Shaping a nanobody against Late endosomal/lysosomal adaptor and MAPK and MTOR activator 5

The surface this nanobody covers joins a helix near the target's N terminus to several strands bearing nonpolar side chains, with charged residues in and around an adjoining loop. The target is Late endosomal/lysosomal adaptor and MAPK and MTOR activator 5 from Hydroidolina, or possibly one domain of it.

Target sequence: MESKFQAQLEKLMKQDSVTGVVCGDSSGLPLAACGIATHRHAGLVSAIANQASKIFPSLNEVPIICIEGEKTNLLIRSEDKMVLGIFKTKV

Starting nanobody: EVQLVESGGGLVQPGGSLTLSCAASGFTVSLYGMAWYRQAPGKKRELVAGVRFFGSTEYMDSVKGRFTISRDNAKNSVYLQMNSLRAEDTAVYYCAARGILSRKYDYWGQGTLVTVSS

Modelled complex:
Amino acid sequence: MESKFQAQLEKLMKQDSVTGVVCGDSSGLPLAACGIATHRHAGLVSAIANQASKIFPSLNEVPIICIEGEKTNLLIRSEDKMVLGIFKTKV
Amino acid sequence: EVQLVESGGGLVQPGGSLTLSCAASGFTVSLYGMAWYRQAPGKKRELVAGVRFFGSTEYMDSVKGRFTISRDNAKNSVYLQMNSLRAEDTAVYYCAARGILSRKYDYWGQGTLVTVSS
């Protein structure tokens, strides 16, 4: 199971501009990390996603989150009780 | 270019079985949410079955236990196994794909007709 997630994230790493990918469960337990992302990022992206869902408490799902830096974007999505963080360079 | 091509539709008797196939090109199905929708004459298009990025599945209530969605990464394809078919399953069935960062299914096939009739 862990190696299956790792392999899937490594495929995602091959997409244009992706420099890191991390995946954790809804409690922030790290499941896989690739590139510039580390297991430590799993807890951070999970916490961000959990707090973001509280902004609009009438929503039934966690929003897609974009944290825009000067050179790098971090995109965060929850699905399947999992949190995915994707680091992408800006062009 | 992204393409989804459905096949396997046809005429089948009640209680029969069909397997629908969706061949994908231009993207890797393991990196996408994939789904089958259907639309019967005079009705809205409805989700039949889906498989999410991390592999969990969902089914509409009326097809649970009868239909199975699966993803074959080696063939870059998605299947819908339909068993115990009923007249109300008659519809055009569509394959759809959603990127991991998209909230909606943005890619659709042309549809394949399934007719369940004696």

Residues are numbered sequentially along each chain, not by an antibody scheme. At the start, the binder's CDR1 loop lies against the target helix, CDR2 spans from that helix to target Asp80, and CDR3 forms backbone hydrogen bonds with target Arg77. All structures and outcomes here are computed, with no laboratory measurement behind them. Each step makes substitutions in the current lead, the best binder so far, and they carry forward only if the variant outperforms it.

1. What does Phe54→Tyr + Leu101→Ile + Ser102→Gly do to the starting design? Result: predicted binding is much weaker. Phe54 originally nestles among target Phe5, Cys23, Asp80 and Met82, Leu101 meets target Leu75 and Ile86, and Ser102 makes a backbone hydrogen bond to target Arg77. The variant cannot be placed reliably, so a poorly accommodated hydroxyl or a looser CDR3 is only a possible cause.

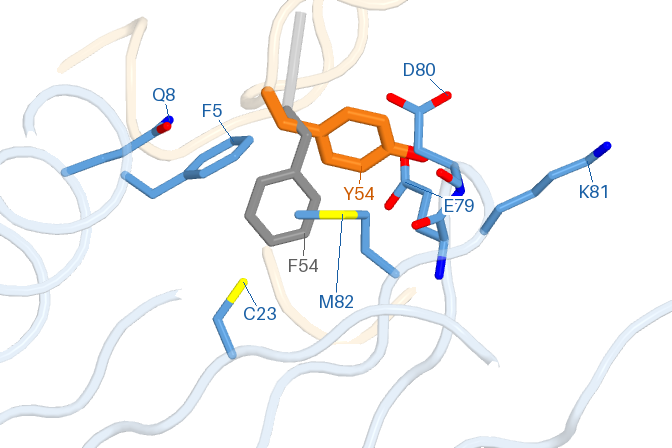
Phe54→Tyr overlaid on the earlier pose, with the old side chain gray, the new one orange and target residues, including Phe5, Cys23 and Met82, blue. The close-ups each come from a single predicted structure, whose polar contacts are dashed; the description keeps to bonds found in a majority of the models.

2. How does Arg98→Lys + Lys104→Arg fare? Result: the pair is predicted to be neutral and is not kept. Position 98 loses its salt bridge to target Glu79 while staying near the like charge of target Arg77. Position 104 has no lasting contact either way. Both substitutions preserve charge, which may soften their effect.

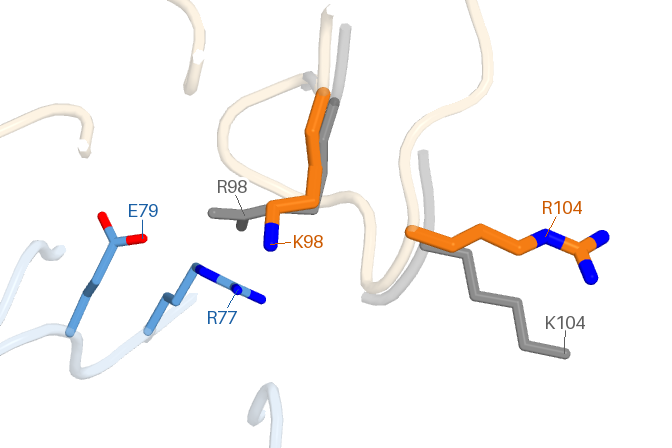
Arg98→Lys + Lys104→Arg, shown with target Arg77 and Glu79.

3. What follows from Phe53→Leu + Ser102→Gly? Result: the variant underperforms greatly in silico. Phe53 had rested against target Gln8, but no dependable structure shows what leucine does. Gly102 also appears in step 1, making added loop flexibility a suspect, though neither step isolates it.

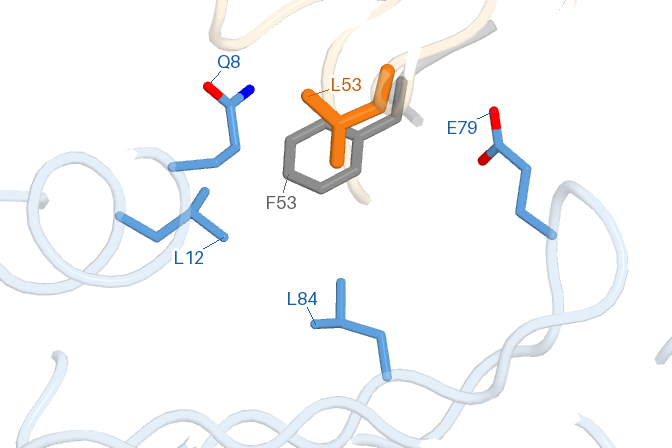
Phe53→Leu with target Gln8, Leu12, Glu79 and Leu84.

4. What about Leu31→Ile + Ile100→Val? Result: predicted binding is stronger, and this becomes the current lead. Position 31 still touches target Lys11, Leu12 and Gln15, while position 100 keeps its contact with target Leu84 and its backbone bond to target Arg77. Binder Phe53 now reaches target Leu12, suggesting a subtly closer fit against the helix.

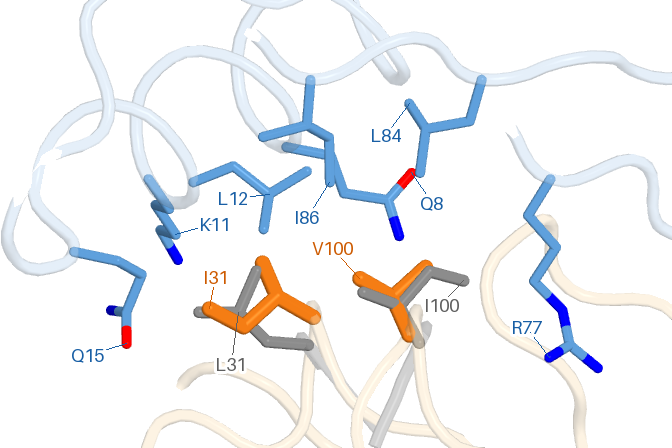
Leu31→Ile + Ile100→Val with target Lys11, Leu12, Gln15, Arg77 and Leu84.

5. How does Ile31→Asn + Arg52→Asn compare? Result: it is predicted to be strongly deleterious. It removes a nonpolar side chain from the helix contact, along with the arginine that forms a salt bridge to target Asp80. Either loss could matter, and the variant's placement is too uncertain to tell.

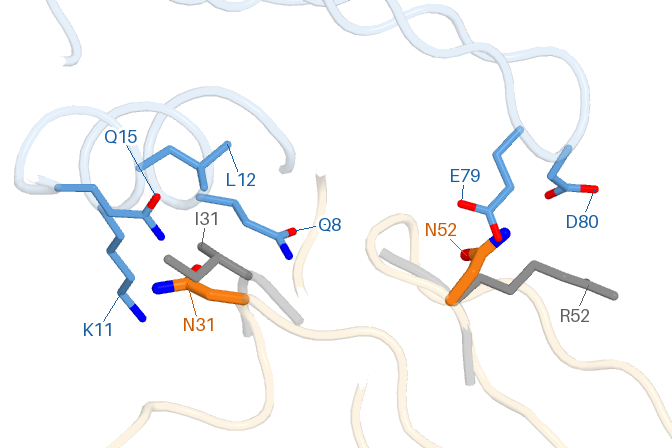
Ile31→Asn + Arg52→Asn with target Lys11, Leu12, Gln15, Glu79 and Asp80.

6. What happens with Val100→Ile + Leu101→Val? Result: predicted binding is weaker. The shorter Val101 keeps target Leu75 but lets go of target Ile86. The restored Ile100 picks up that contact, apparently without making up the difference, so reach at position 101 may count.

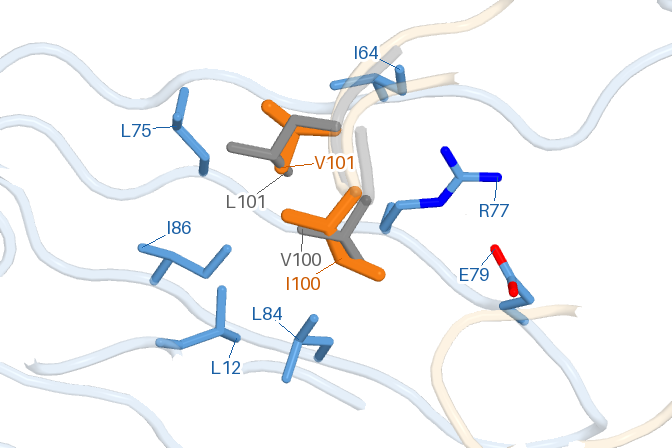
Val100→Ile + Leu101→Val with target Leu75, Leu84 and Ile86.

7. Where does Thr28→Ser + Arg52→Gly + Ser56→Arg take the design? Result: it outperforms the current lead in silico and replaces it. Gly52 gives up the salt bridge to target Asp80, while Arg56 lies against that aspartate, where serine had made a hydrogen bond. The new arginine may compensate by keeping positive charge near the acidic loop. Position 28 still only grazes target Lys11, but binder Ser30 gains a hydrogen bond to that lysine, and Phe54 gains contact with target Glu79.

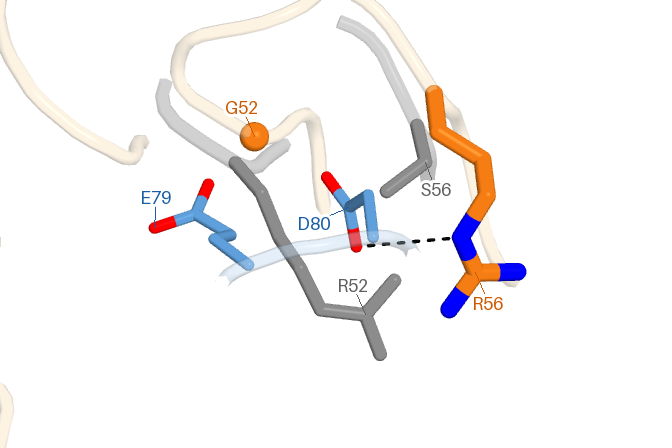
Arg52→Gly + Ser56→Arg with target Glu79 and Asp80.

8. What is the effect of Gly99→Ser + Ser102→Thr? Result: the pair is predicted to be deleterious. Position 99 remains marginal to the interface, and position 102 loses its backbone bond to target Arg77. The salt bridge from binder Arg98 to target Glu79 also goes, as does Val100's contact with target Leu84, which suggests that CDR3 has shifted.

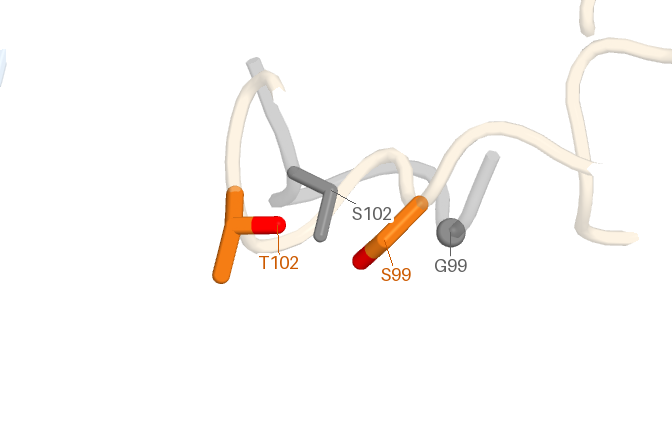
Gly99→Ser + Ser102→Thr, with the old binder overlaid on the new pose and no target residue near enough to draw.

9. How does the design respond to Ser30→Gln + Gly52→His + Phe53→Val? Result: predicted binding is far weaker. Gln30 leans on target Gln8 and Lys11 but loses the hydrogen bond to the latter, while His52 gains one to target Glu79. Val53 gives up the ring's packing against target Gln8, Leu9 and Leu12, a loss the new polar contacts plausibly cannot repay.

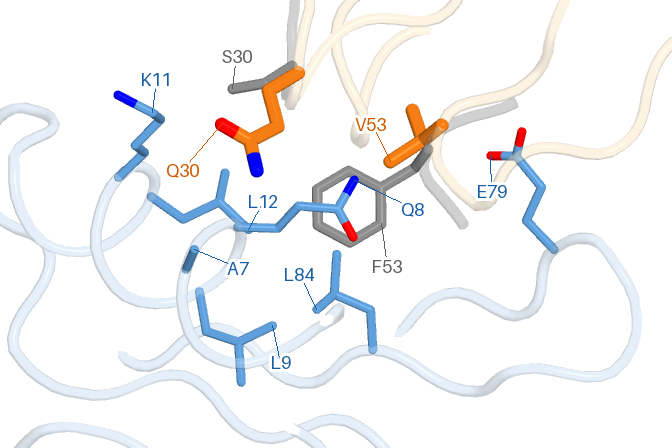
Ser30→Gln + Phe53→Val with target Gln8, Leu9, Lys11 and Leu12.

10. What comes of Arg98→Gln + Val100→Phe + Arg103→Thr? Result: the variant underperforms by a wide margin in silico. Gln98 cannot form the salt bridge to target Glu79. Phe100 leaves target Leu84 for target Leu12, Gln15 and Ile86, while position 103 stays on target Ile64. Lost charge, excess bulk at 100 or both may be responsible.

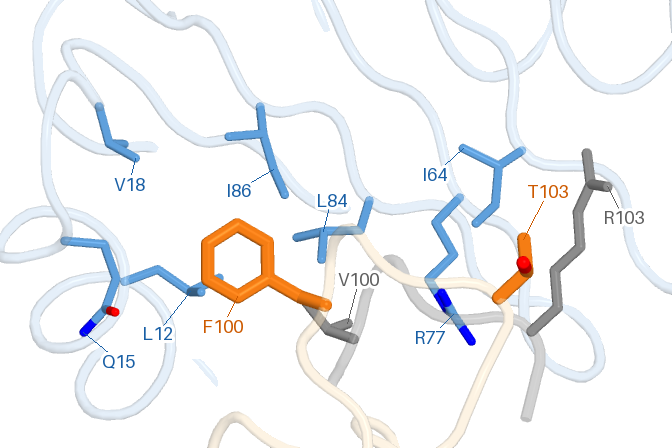
Val100→Phe + Arg103→Thr with target Leu12, Gln15, Ile64, Leu84 and Ile86.

11. And Gly52→Lys + Phe54→Lys + Arg103→Leu? Result: this set is predicted to be highly deleterious. No trustworthy arrangement of the complex emerges. One likely cost is putting a charge where the Phe54 ring had met the nonpolar target residues Phe5, Cys23 and Met82.

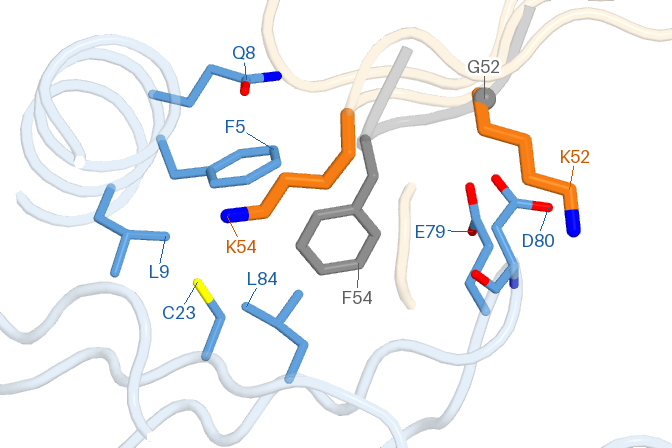
Gly52→Lys + Phe54→Lys overlaid on the earlier pose, with target Phe5, Cys23, Glu79 and Asp80.

12. What does Ser30→Asn + Ser102→Tyr bring? Result: much weaker predicted binding. Both positions keep their backbone bonds, but Asn30 lacks serine's hydrogen bond to target Lys11. Binder Leu101 leaves target Leu75, and Phe53 exchanges some partners. These modest changes do not clearly explain so large a drop.

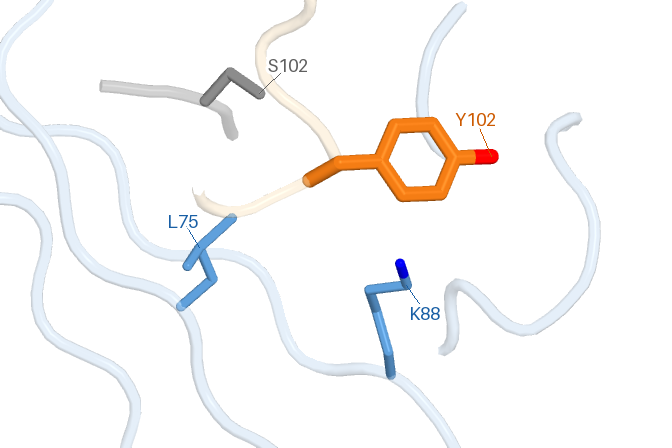
Ser102→Tyr with target Leu75 and Lys88, the old binder overlaid on the new pose.

13. How does Phe54→Glu + Arg56→Asn + Gly99→Asp turn out? Result: in silico it severely underperforms the current lead. Its position on the target is unresolved. Glutamate would seem ill suited to a largely nonpolar site bordered by target Glu79 and Asp80, especially with binder Arg56 gone.

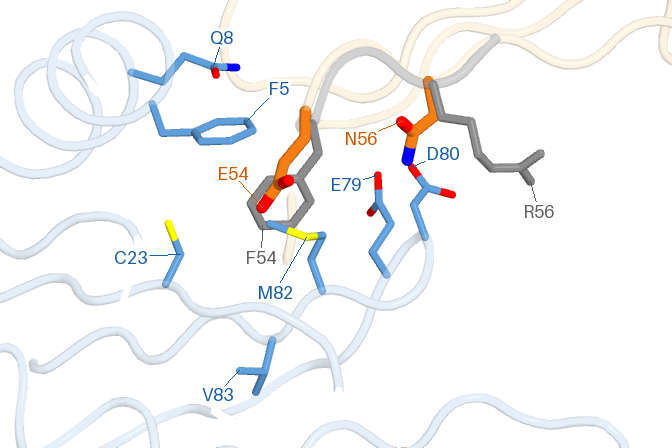
Phe54→Glu + Arg56→Asn overlaid on the earlier pose, with target Phe5, Glu79, Asp80 and Met82.

14. What if the substitutions are Phe54→Leu + Gly99→Pro? Result: predicted binding is again far weaker. Leu54 retains most of the ring's partners and adds target Asp80, but loses target Cys23. Pro99, like glycine, only brushes target Arg77. Binder Ile31 and Val100 part from target Leu12 and Leu84, respectively. A less completely filled site or a proline-constrained loop could be the cause.

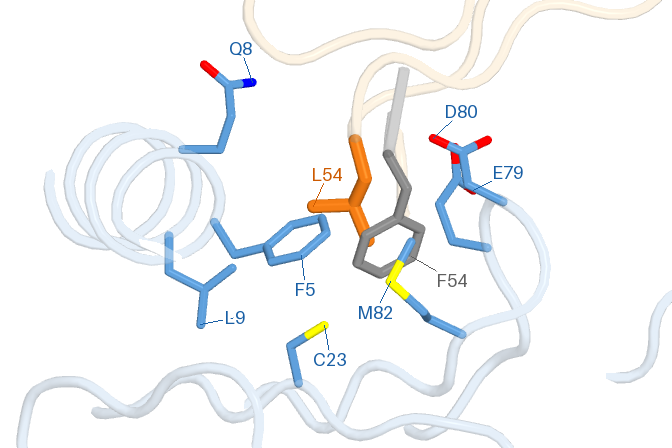
Phe54→Leu with target Phe5, Cys23, Asp80 and Met82.

15. How does Phe54→Ile + Leu101→Tyr + Ser102→Glu perform? Result: a large deleterious effect is predicted. The set removes the ring at 54 and adds polar groups to the stretch of CDR3 beside target Leu75 and Ile86. Without a credible model of the complex, the contacts cannot say which matters.

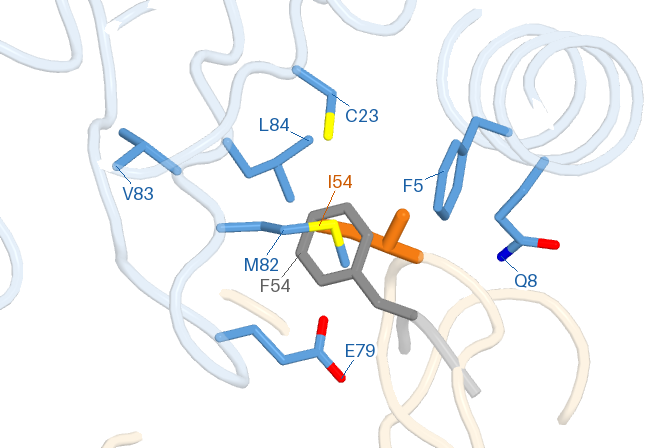
Phe54→Ile with target Phe5, Cys23, Met82 and Leu84.

16. What does Gly33→Ser + Leu101→Phe + Ser102→Thr do? Result: it is predicted to be beneficial and becomes the current lead. Phe101 leaves target Leu75, keeps target Ile86 and extends to target Leu12, Val18 and Lys88, so the larger ring may help by bridging helix and strand. Ser33 makes no persistent contact. Thr102 holds the backbone bond to target Arg77, suggesting that its loss in step 8 depended on the accompanying residues.

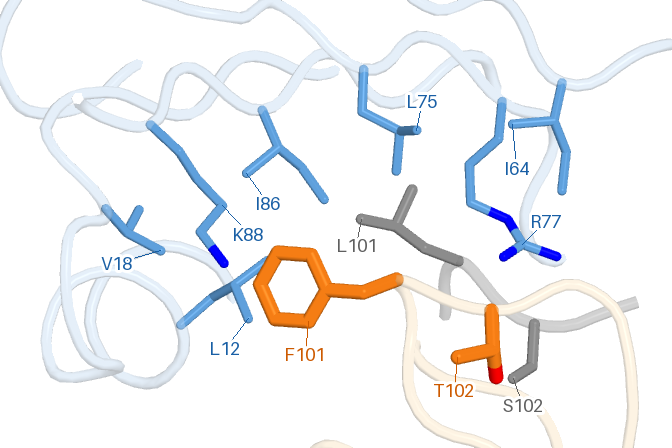
Leu101→Phe + Ser102→Thr with target Leu12, Val18, Arg77, Ile86 and Lys88.

The design from step 16 is the best overall, with predicted binding much stronger than the start and a confidently modelled interface. It combines steps 4, 7 and 16: Thr28→Ser + Leu31→Ile + Gly33→Ser + Arg52→Gly + Ser56→Arg + Ile100→Val + Leu101→Phe + Ser102→Thr.

Final nanobody: EVQLVESGGGLVQPGGSLTLSCAASGFSVSIYSMAWYRQAPGKKRELVAGVGFFGRTEYMDSVKGRFTISRDNAKNSVYLQMNSLRAEDTAVYYCAARGVFTRKYDYWGQGTLVTVSS

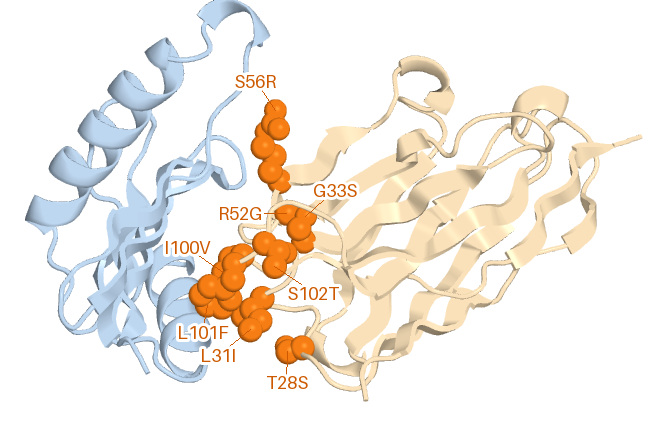
The whole final complex, with the target pale blue, the binder pale orange and side chains that differ from the start as orange spheres.

For this target, the predictions favor a nonpolar core of contacts edged by backbone hydrogen bonds. Binder Phe53 covers target Gln8, Leu12 and Leu84, while Phe54 sits among target Phe5, Leu9, Cys23 and Met82. In CDR3, they favor compact valine at 100 beside a large nonpolar ring at 101, with serine or threonine at 102. Backbone bonds link binder positions 30 and 53 to target Gln8, 54 through 56 to target Asp80, and 100 and 102 to target Arg77. Around this core, the favored binder has an aliphatic residue at 31 against the helix, Arg56 beside target Asp80, Arg98 paired with target Glu79 and Arg103 on target Ile64.

The predictions argue against replacing either CDR2 phenylalanine or Gly99, putting glycine, tyrosine or glutamate at 102, placing a ring at 100, or shortening 101. Because every substitution comes with others, these preferences are inferences from combinations.